The target was a thioredoxin-like fold domain-containing protein from Paenibacillus.

Target sequence: MSNDFLIDRTDKRVNIEYGSTGTIVFFMSKTCEKCDFTIISQYSKILYFKTYIFLDADEQFVNDIQQQFPSFQIQKSNLTVLNKELNVEAVPMVYALNKVGQIVGAGIFNTYDSLLRKISPLVEVFGTGRLSHESIS

Starting minibinder, the first working design: MYIVQGVELSDDEMEDLYYMLLANGFFIVNGKGIDKYMENPENKEKNKKKLIEALKEIRKGPLKPRARKLVERILKELQ

A model of the two together, with the target as the first chain:
Amino acid sequence: MSNDFLIDRTDKRVNIEYGSTGTIVFFMSKTCEKCDFTIISQYSKILYFKTYIFLDADEQFVNDIQQQFPSFQIQKSNLTVLNKELNVEAVPMVYALNKVGQIVGAGIFNTYDSLLRKISPLVEVFGTGRLSHESIS
Amino acid sequence: MYIVQGVELSDDEMEDLYYMLLANGFFIVNGKGIDKYMENPENKEKNKKKLIEALKEIRKGPLKPRARKLVERILKELQ
Repeated sequence: MSNDFLIDRTDKRVNIEYGSTGTIVFFMSKTCEKCDFTIISQYSKILYFKTYIFLDADEQFVNDIQQQFPSFQIQKSNLTVLNKELNVEAVPMVYALNKVGQIVGAGIFNTYDSLLRKISPLVEVFGTGRLSHESIS
Repeated sequence: MYIVQGVELSDDEMEDLYYMLLANGFFIVNGKGIDKYMENPENKEKNKKKLIEALKEIRKGPLKPRARKLVERILKELQ
């Protein structure tokens, strides 16, 4: 499908598997004082996004977070790699990716409300409730 | 109120349309002036066909109920 409506768009993409209703990518660190995983717990009640957490932490901490969020993809990483490869300049940070992997929302979040604002382009289409991935025509 | 390819849209409906296009990879210029972009006389028929094609693709996927109703109405009025 042609995207002829696109003008002045950066073609940067995150090289991961994308969800059909969008993908949310969190960037977090164990040593980050502001990295509050209770916000991610609140977010996890939205059941239709594919979710990644790129986490700068030791393996034990990564495993602990994976146990807390069994349906998320937790990727062990470090802040230097995240800055260089994904333009992550601070944490906690989020990217909202549309179904073709384009960044449609991005930013630092410090409350659940600020997180919702950063991912609003997807939430405004799919809602926050019990929306299934199956389509009905 | 906006007019897009002859379809009347409220401010809320225009915002819903913009987000549906964005979420599905059909970006537009800054999200403002979509009505002006779609009514460009040099590309009006081309853009109408692309809008119909995009909305048919969006319709196949999940949508909150309000967004689905809007897609169905726009497609009905365009076709």

None of these binders was made or tested; all structures and effects on binding are predictions.

## Variant 1: F27->I

The predicted effect of F27->I on binding was neutral. In the loop after the binder's first helix, F27 had only grazed the target's F5 and L6, and isoleucine made no lasting contact. The binder shifted and its I28 came away from target F5, apparently at little cost. The change was not kept.

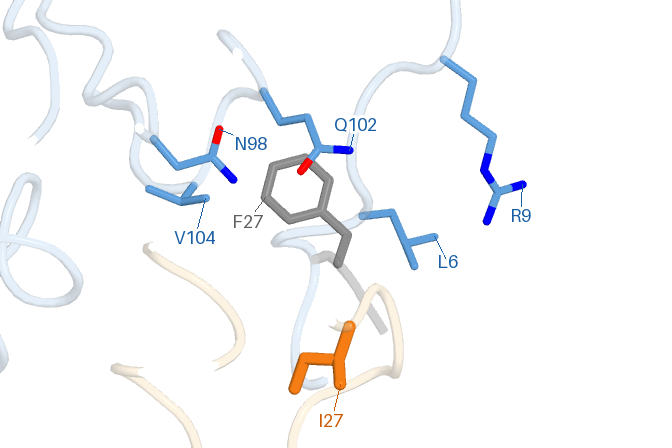
F27->I near target L6, R9, N98, Q102 and V104, with the old side chain in gray, the new one in orange and target residues in blue. Each close-up shows one of several predicted models, with close polar atoms joined by dashes; a bond that most other predictions lack is treated as absent in the text.

## Variant 2: K50->L

For K50->L, the computed binding outlook was neutral, and the working design stayed as it was. Lysine in the binder's third helix had rested against target F5, and leucine did the same, although binder I28 lost that contact. The ring probably needed only a hydrocarbon surface, which either side chain could supply.

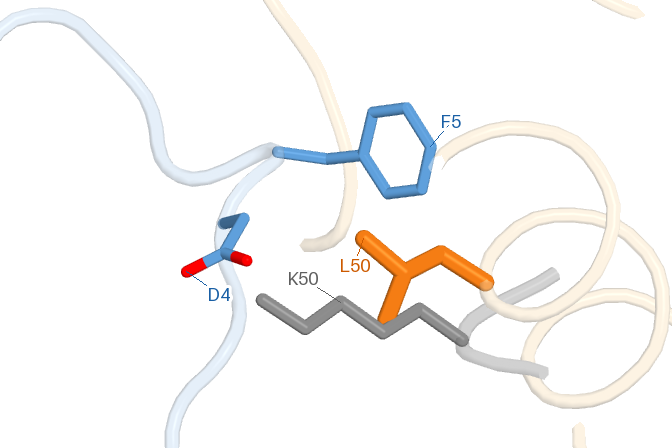
K50->L beside target D4 and F5.

## Variant 3: G25->Y and I28->V

With G25->Y and I28->V, the complex was predicted to form less readily, and both loop changes were dropped. Binder G25 had lain close to target N3, N98, V100 and Q102, while binder I28 had leaned on target F5. The variant could not be placed reliably on the target. Tyrosine may have crowded a space suited to glycine, or valine may have been too short to reach F5.

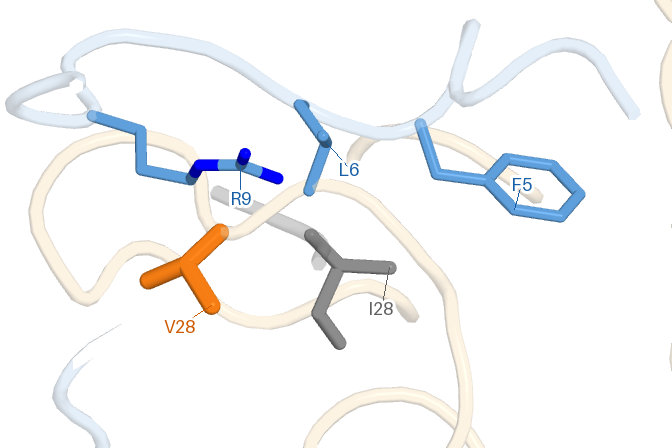
I28->V near target F5, L6 and R9, with the variant laid onto the working design's pose.

## Variant 4: E53->H

Given E53->H, the variant was expected to equal the working design in binding, and it was not adopted. E53, in the binder's third helix, had merely brushed target M1, and histidine found no steady partner. Binder L22 and I28 lost their packing against target P121 and F5, respectively, without evident penalty.

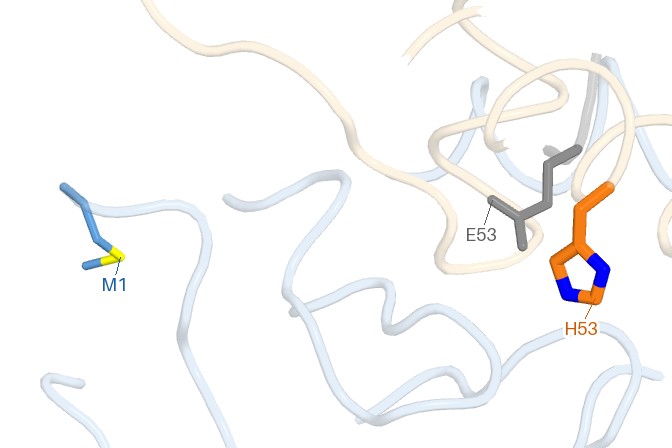
E53->H beside target M1.

## Variant 5: I28->V and M38->Y

Predicted binding after I28->V and M38->Y was worse than that of the working design, which was retained. Binder I28 in the loop and M38 in the second helix had both met target F5. Shortening one and replacing the flexible other with a bulky ring may have spoiled that fit, but there was no dependable model of the complex to distinguish their effects.

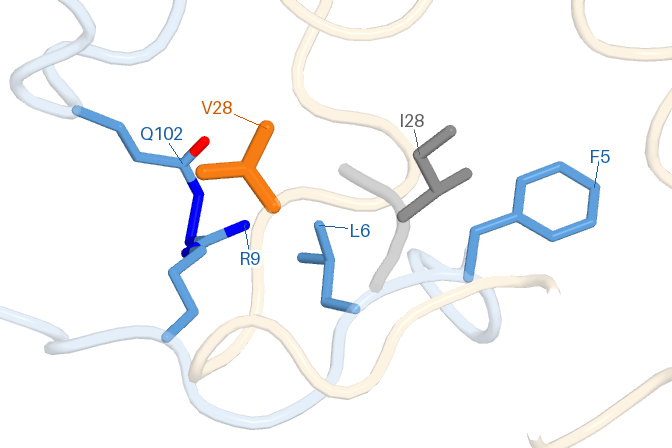
I28->V near target F5, L6, R9 and Q102, with the variant superimposed on the working design's pose.

## Variant 6: R59->Y

The modelled effect of R59->Y on binding was neutral. Arginine in the binder's third helix had made no steady contact, and tyrosine just reached target E134. Binder E57 gained a salt bridge to target K99, while binder M20, L22 and I28 lost packing against target V125, P121 and F5, respectively. Gains and losses may have cancelled, and the change was set aside.

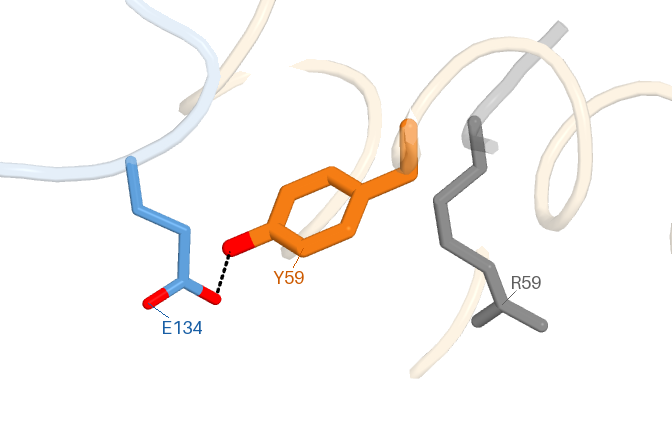
R59->Y beside target E134.

## Variant 7: A23->Y and K60->N

The predicted binding outlook for A23->Y with K60->N was negative, so neither was kept. A23, in the binder's first helix, had nestled against target V125 and F126, whereas K60 in its third helix had no regular partner. An oversized ring at position 23 was thus the likelier cause, although the changes were not separated and the variant's placement was uncertain.

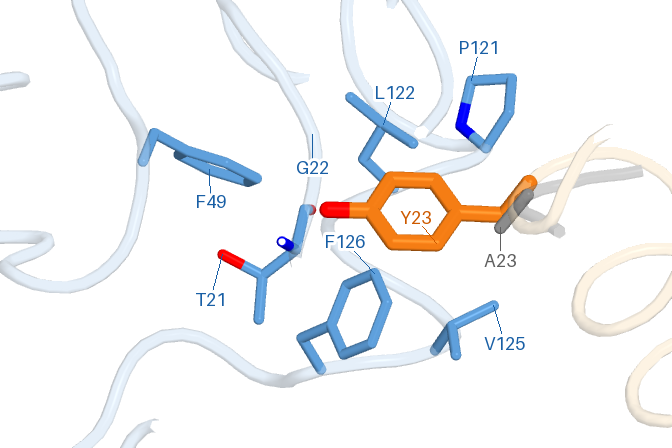
A23->Y among target residues including P121, L122, V125 and F126, with the variant laid onto the working design's pose.

## Variant 8: F26->V and F27->R

After F26->V and F27->R, the complex was predicted to form as readily as before. Valine gave up the contact of binder F26 with target M1, and arginine skimmed target D4 and L6 in place of F5 and L6. The binder shifted, and its I28 and K50 left target F5. These loop aromatics therefore seemed to contribute little, and the working design stood.

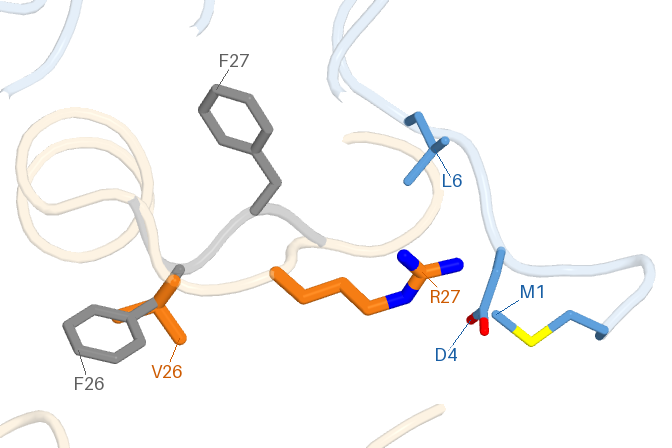
F26->V and F27->R near target M1, D4 and L6, with the old binder laid onto the new pose.

## Variant 9: L78->I

Given L78->I, the variant was expected to match the working design in binding, and it was not carried forward. Neither side chain, near the end of the binder's fourth helix, engaged the target, which fitted the outcome. Binder L22 lost its contact with target P121, again without apparent cost.

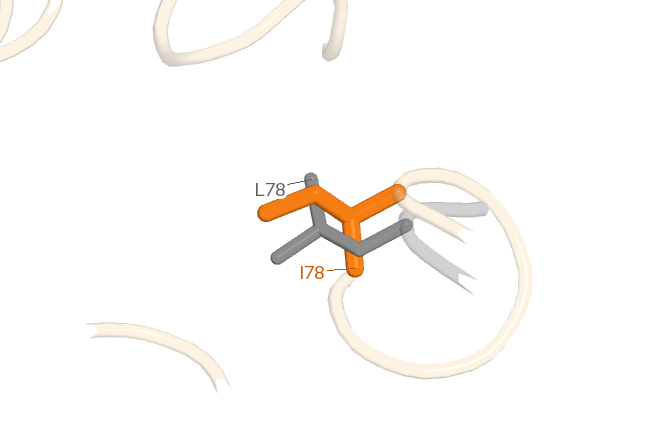
L78->I, with the old binder laid onto the new pose and no target residue near enough to be drawn.

## Variant 10: G25->H and R68->V

Computed binding after G25->H and R68->V was worse than that of the working design, and both were discarded. Binder G25 had sat beside the target loop bearing N98, V100 and Q102, and R68 in the binder's fourth helix had lightly touched target S135. No trustworthy arrangement emerged. Histidine may have obstructed the glycine's close approach, though valine, which suits helices poorly, could have contributed.

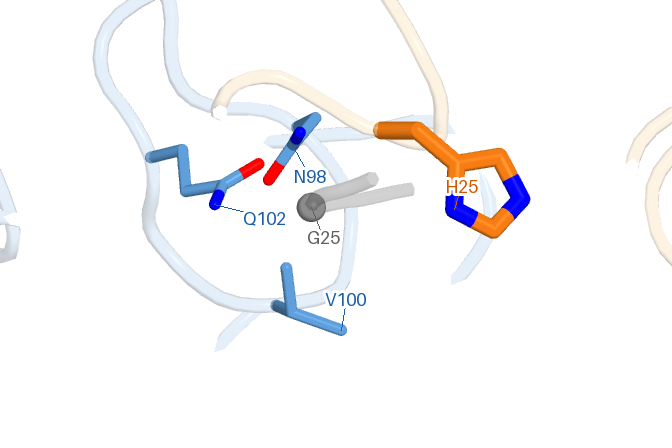
G25->H beside target N98, V100 and Q102.

## Variant 11: G25->L and M38->I

The predicted effect of G25->L with M38->I on binding was negative, leaving the working design unchanged. Leucine added bulk beside the same target loop, and isoleucine replaced a methionine that had lain against target F5. The new contacts could not be established. Aromatic, polar and aliphatic replacements for binder G25 had now all accompanied a decline, suggesting a lack of room, although each had come with a second change.

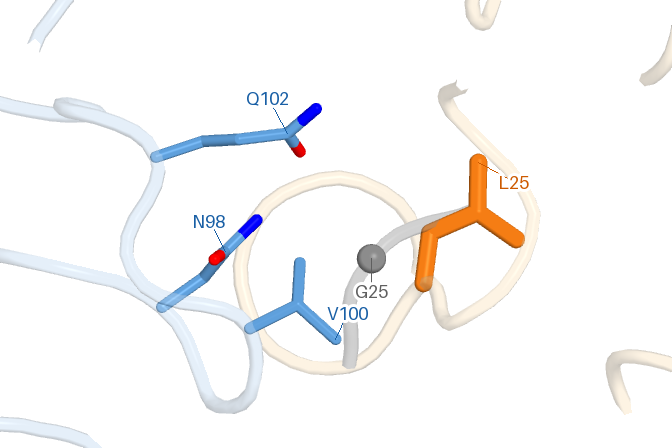
G25->L beside target N98, V100 and Q102.

## Variant 12: R68->P

For R68->P, the modelled binding outlook was negative, and arginine was retained. Its faint contact with target S135 seemed too slight to explain the loss, and the variant had no well-defined position on the target. Proline lacks the amide hydrogen used in helical hydrogen bonds, so it may have distorted the binder's fourth helix.

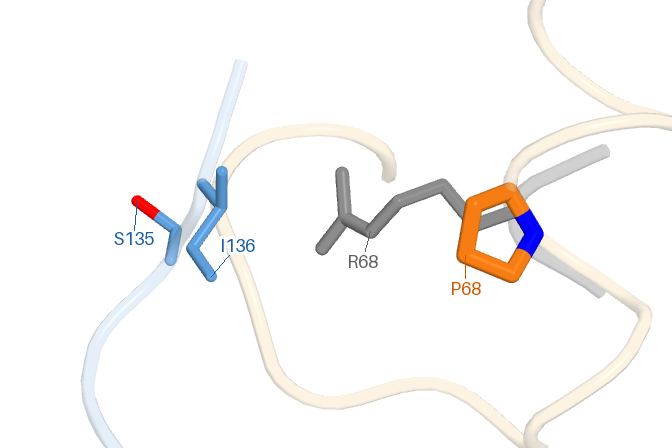
R68->P near target S135 and I136, with the variant superimposed on the working design's pose.

## Variant 13: N24->F and V29->P

With N24->F and V29->P, the complex was predicted to form far more readily, and this variant became the working design. N24, at the end of the binder's first helix, had scarcely reached target K99, whereas phenylalanine packed against both K99 and F126 of the target. In the binder's loop, V29 had grazed target F5 and I7, and proline made no steady contact. Binder R66 gained a salt bridge to target E124, while binder D16 came close to that same negative charge.

An aromatic ring suits both a lysine's hydrocarbon stem and another ring, making the new packing a plausible source of the gain. Proline might also have helped by stiffening the loop, however, and neither change was tried alone.

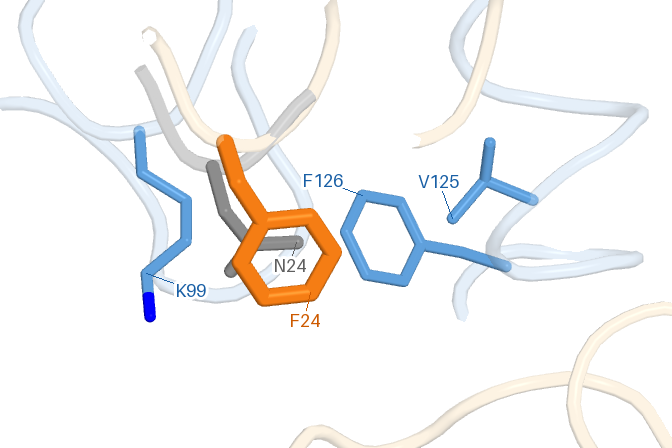
N24->F beside target K99, V125 and F126.

## Variant 14: G25->K

Given G25->K, the variant was expected to fall far short of the new working design in binding, and it was rejected. Glycine had still been in light contact with target N98, V100 and Q102, and with lysine no reliable complex was obtained. This single change isolated position 25. Every replacement tried there may have lacked room, or may have resisted a backbone turn that glycine adopts easily.

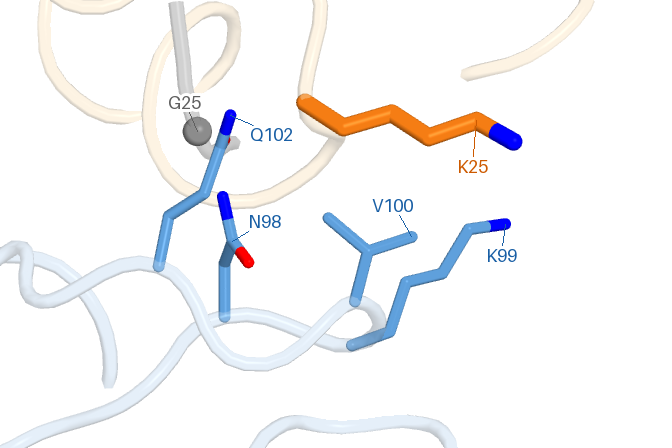
G25->K beside target N98, K99, V100 and Q102.

## Variant 15: D16->L

Predicted binding after D16->L was better than that of the working design, and the change was carried forward. Aspartate in the binder's first helix had held a negative charge near target E124, whereas leucine packed against that residue, probably exchanging repulsion for contact with the glutamate's hydrocarbon portion.

Binder P62 and K64 also gained hydrogen bonds to the backbone of target G127 and V123, respectively, and K64 settled against target V125. These gains apparently outweighed the losses: target K99 gave up a backbone hydrogen bond with binder A23 and packing with binder F24, and binder Y37 left target F5.

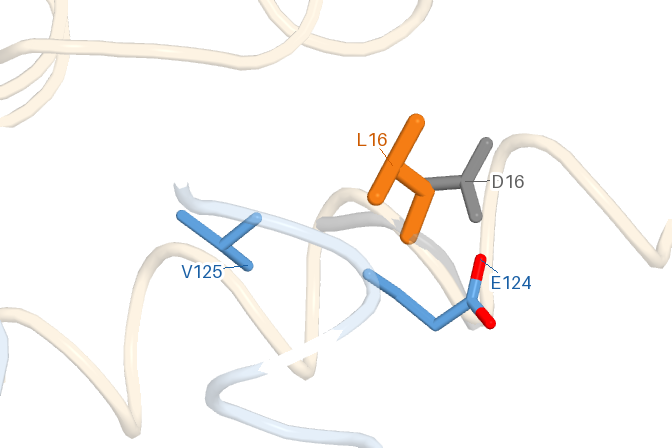
D16->L beside target E124 and V125.

## Variant 16: A23->T

The computed effect of A23->T on binding was neutral, so alanine stayed. It had touched target V125 and F126, while threonine met P121, L122 and F126. Binder K64 gained packing against target G127, but the two newly acquired hydrogen bonds disappeared, as did the contact of binder Y19 with target S120. The site seemed to accept a modestly larger side chain without rewarding it.

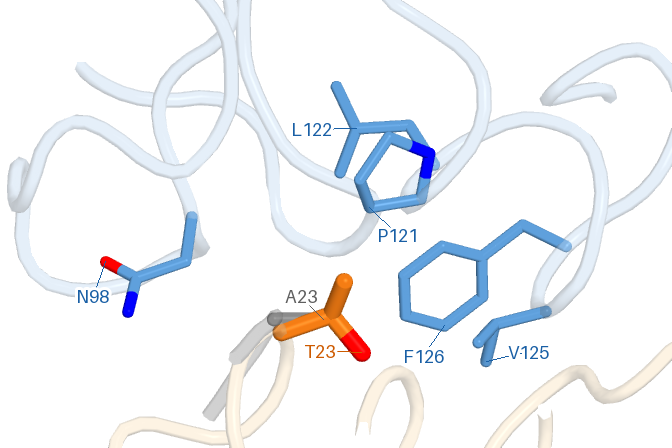
A23->T among target N98, P121, L122, V125 and F126.

## The final design and the target's preferences

The best design was variant 15, which combined D16->L, N24->F and V29->P. It was predicted to bind far better than the starting design, and its interface was modelled with confidence.

Final sequence: MYIVQGVELSDDEMELLYYMLLAFGFFIPNGKGIDKYMENPENKEKNKKKLIEALKEIRKGPLKPRARKLVERILKELQ

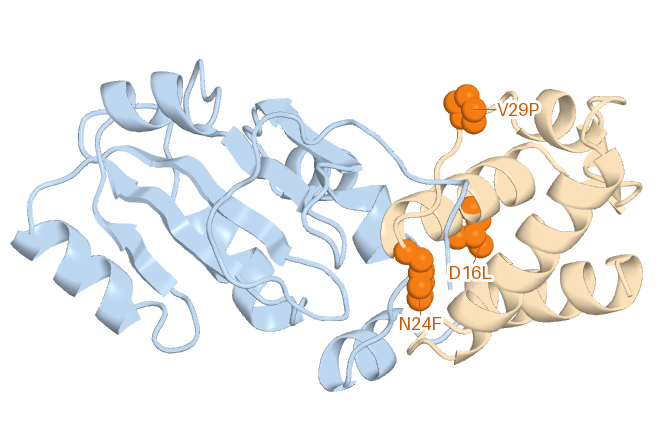
The final complex, with the target in pale blue, the binder in pale orange and side chains that differ from the start as orange spheres.

The predictions favored a largely nonpolar face on the binder's first helix, laid against the target from S120 to F126. Binder L16 and Y19 covered target E124, with the tyrosine extending to S120 and P121, while binder M20, a small A23 and an aromatic F24 covered target V125 and F126. The advantage of binder F24 was seen only alongside P29. Binder L22 packed against target V104 and hydrogen-bonded through its backbone to target N98. A second binder segment added backbone hydrogen bonds and packing from P62 and K64, and a positive charge from R66 to pair with target E124.

The predictions also favored keeping glycine at binder position 25 and avoiding a negative charge at 16, proline at 68 and, less certainly, a large ring at 23. Individual contacts with target M1 and F5 appeared dispensable, although changing binder positions 28 and 38 together was unfavorable.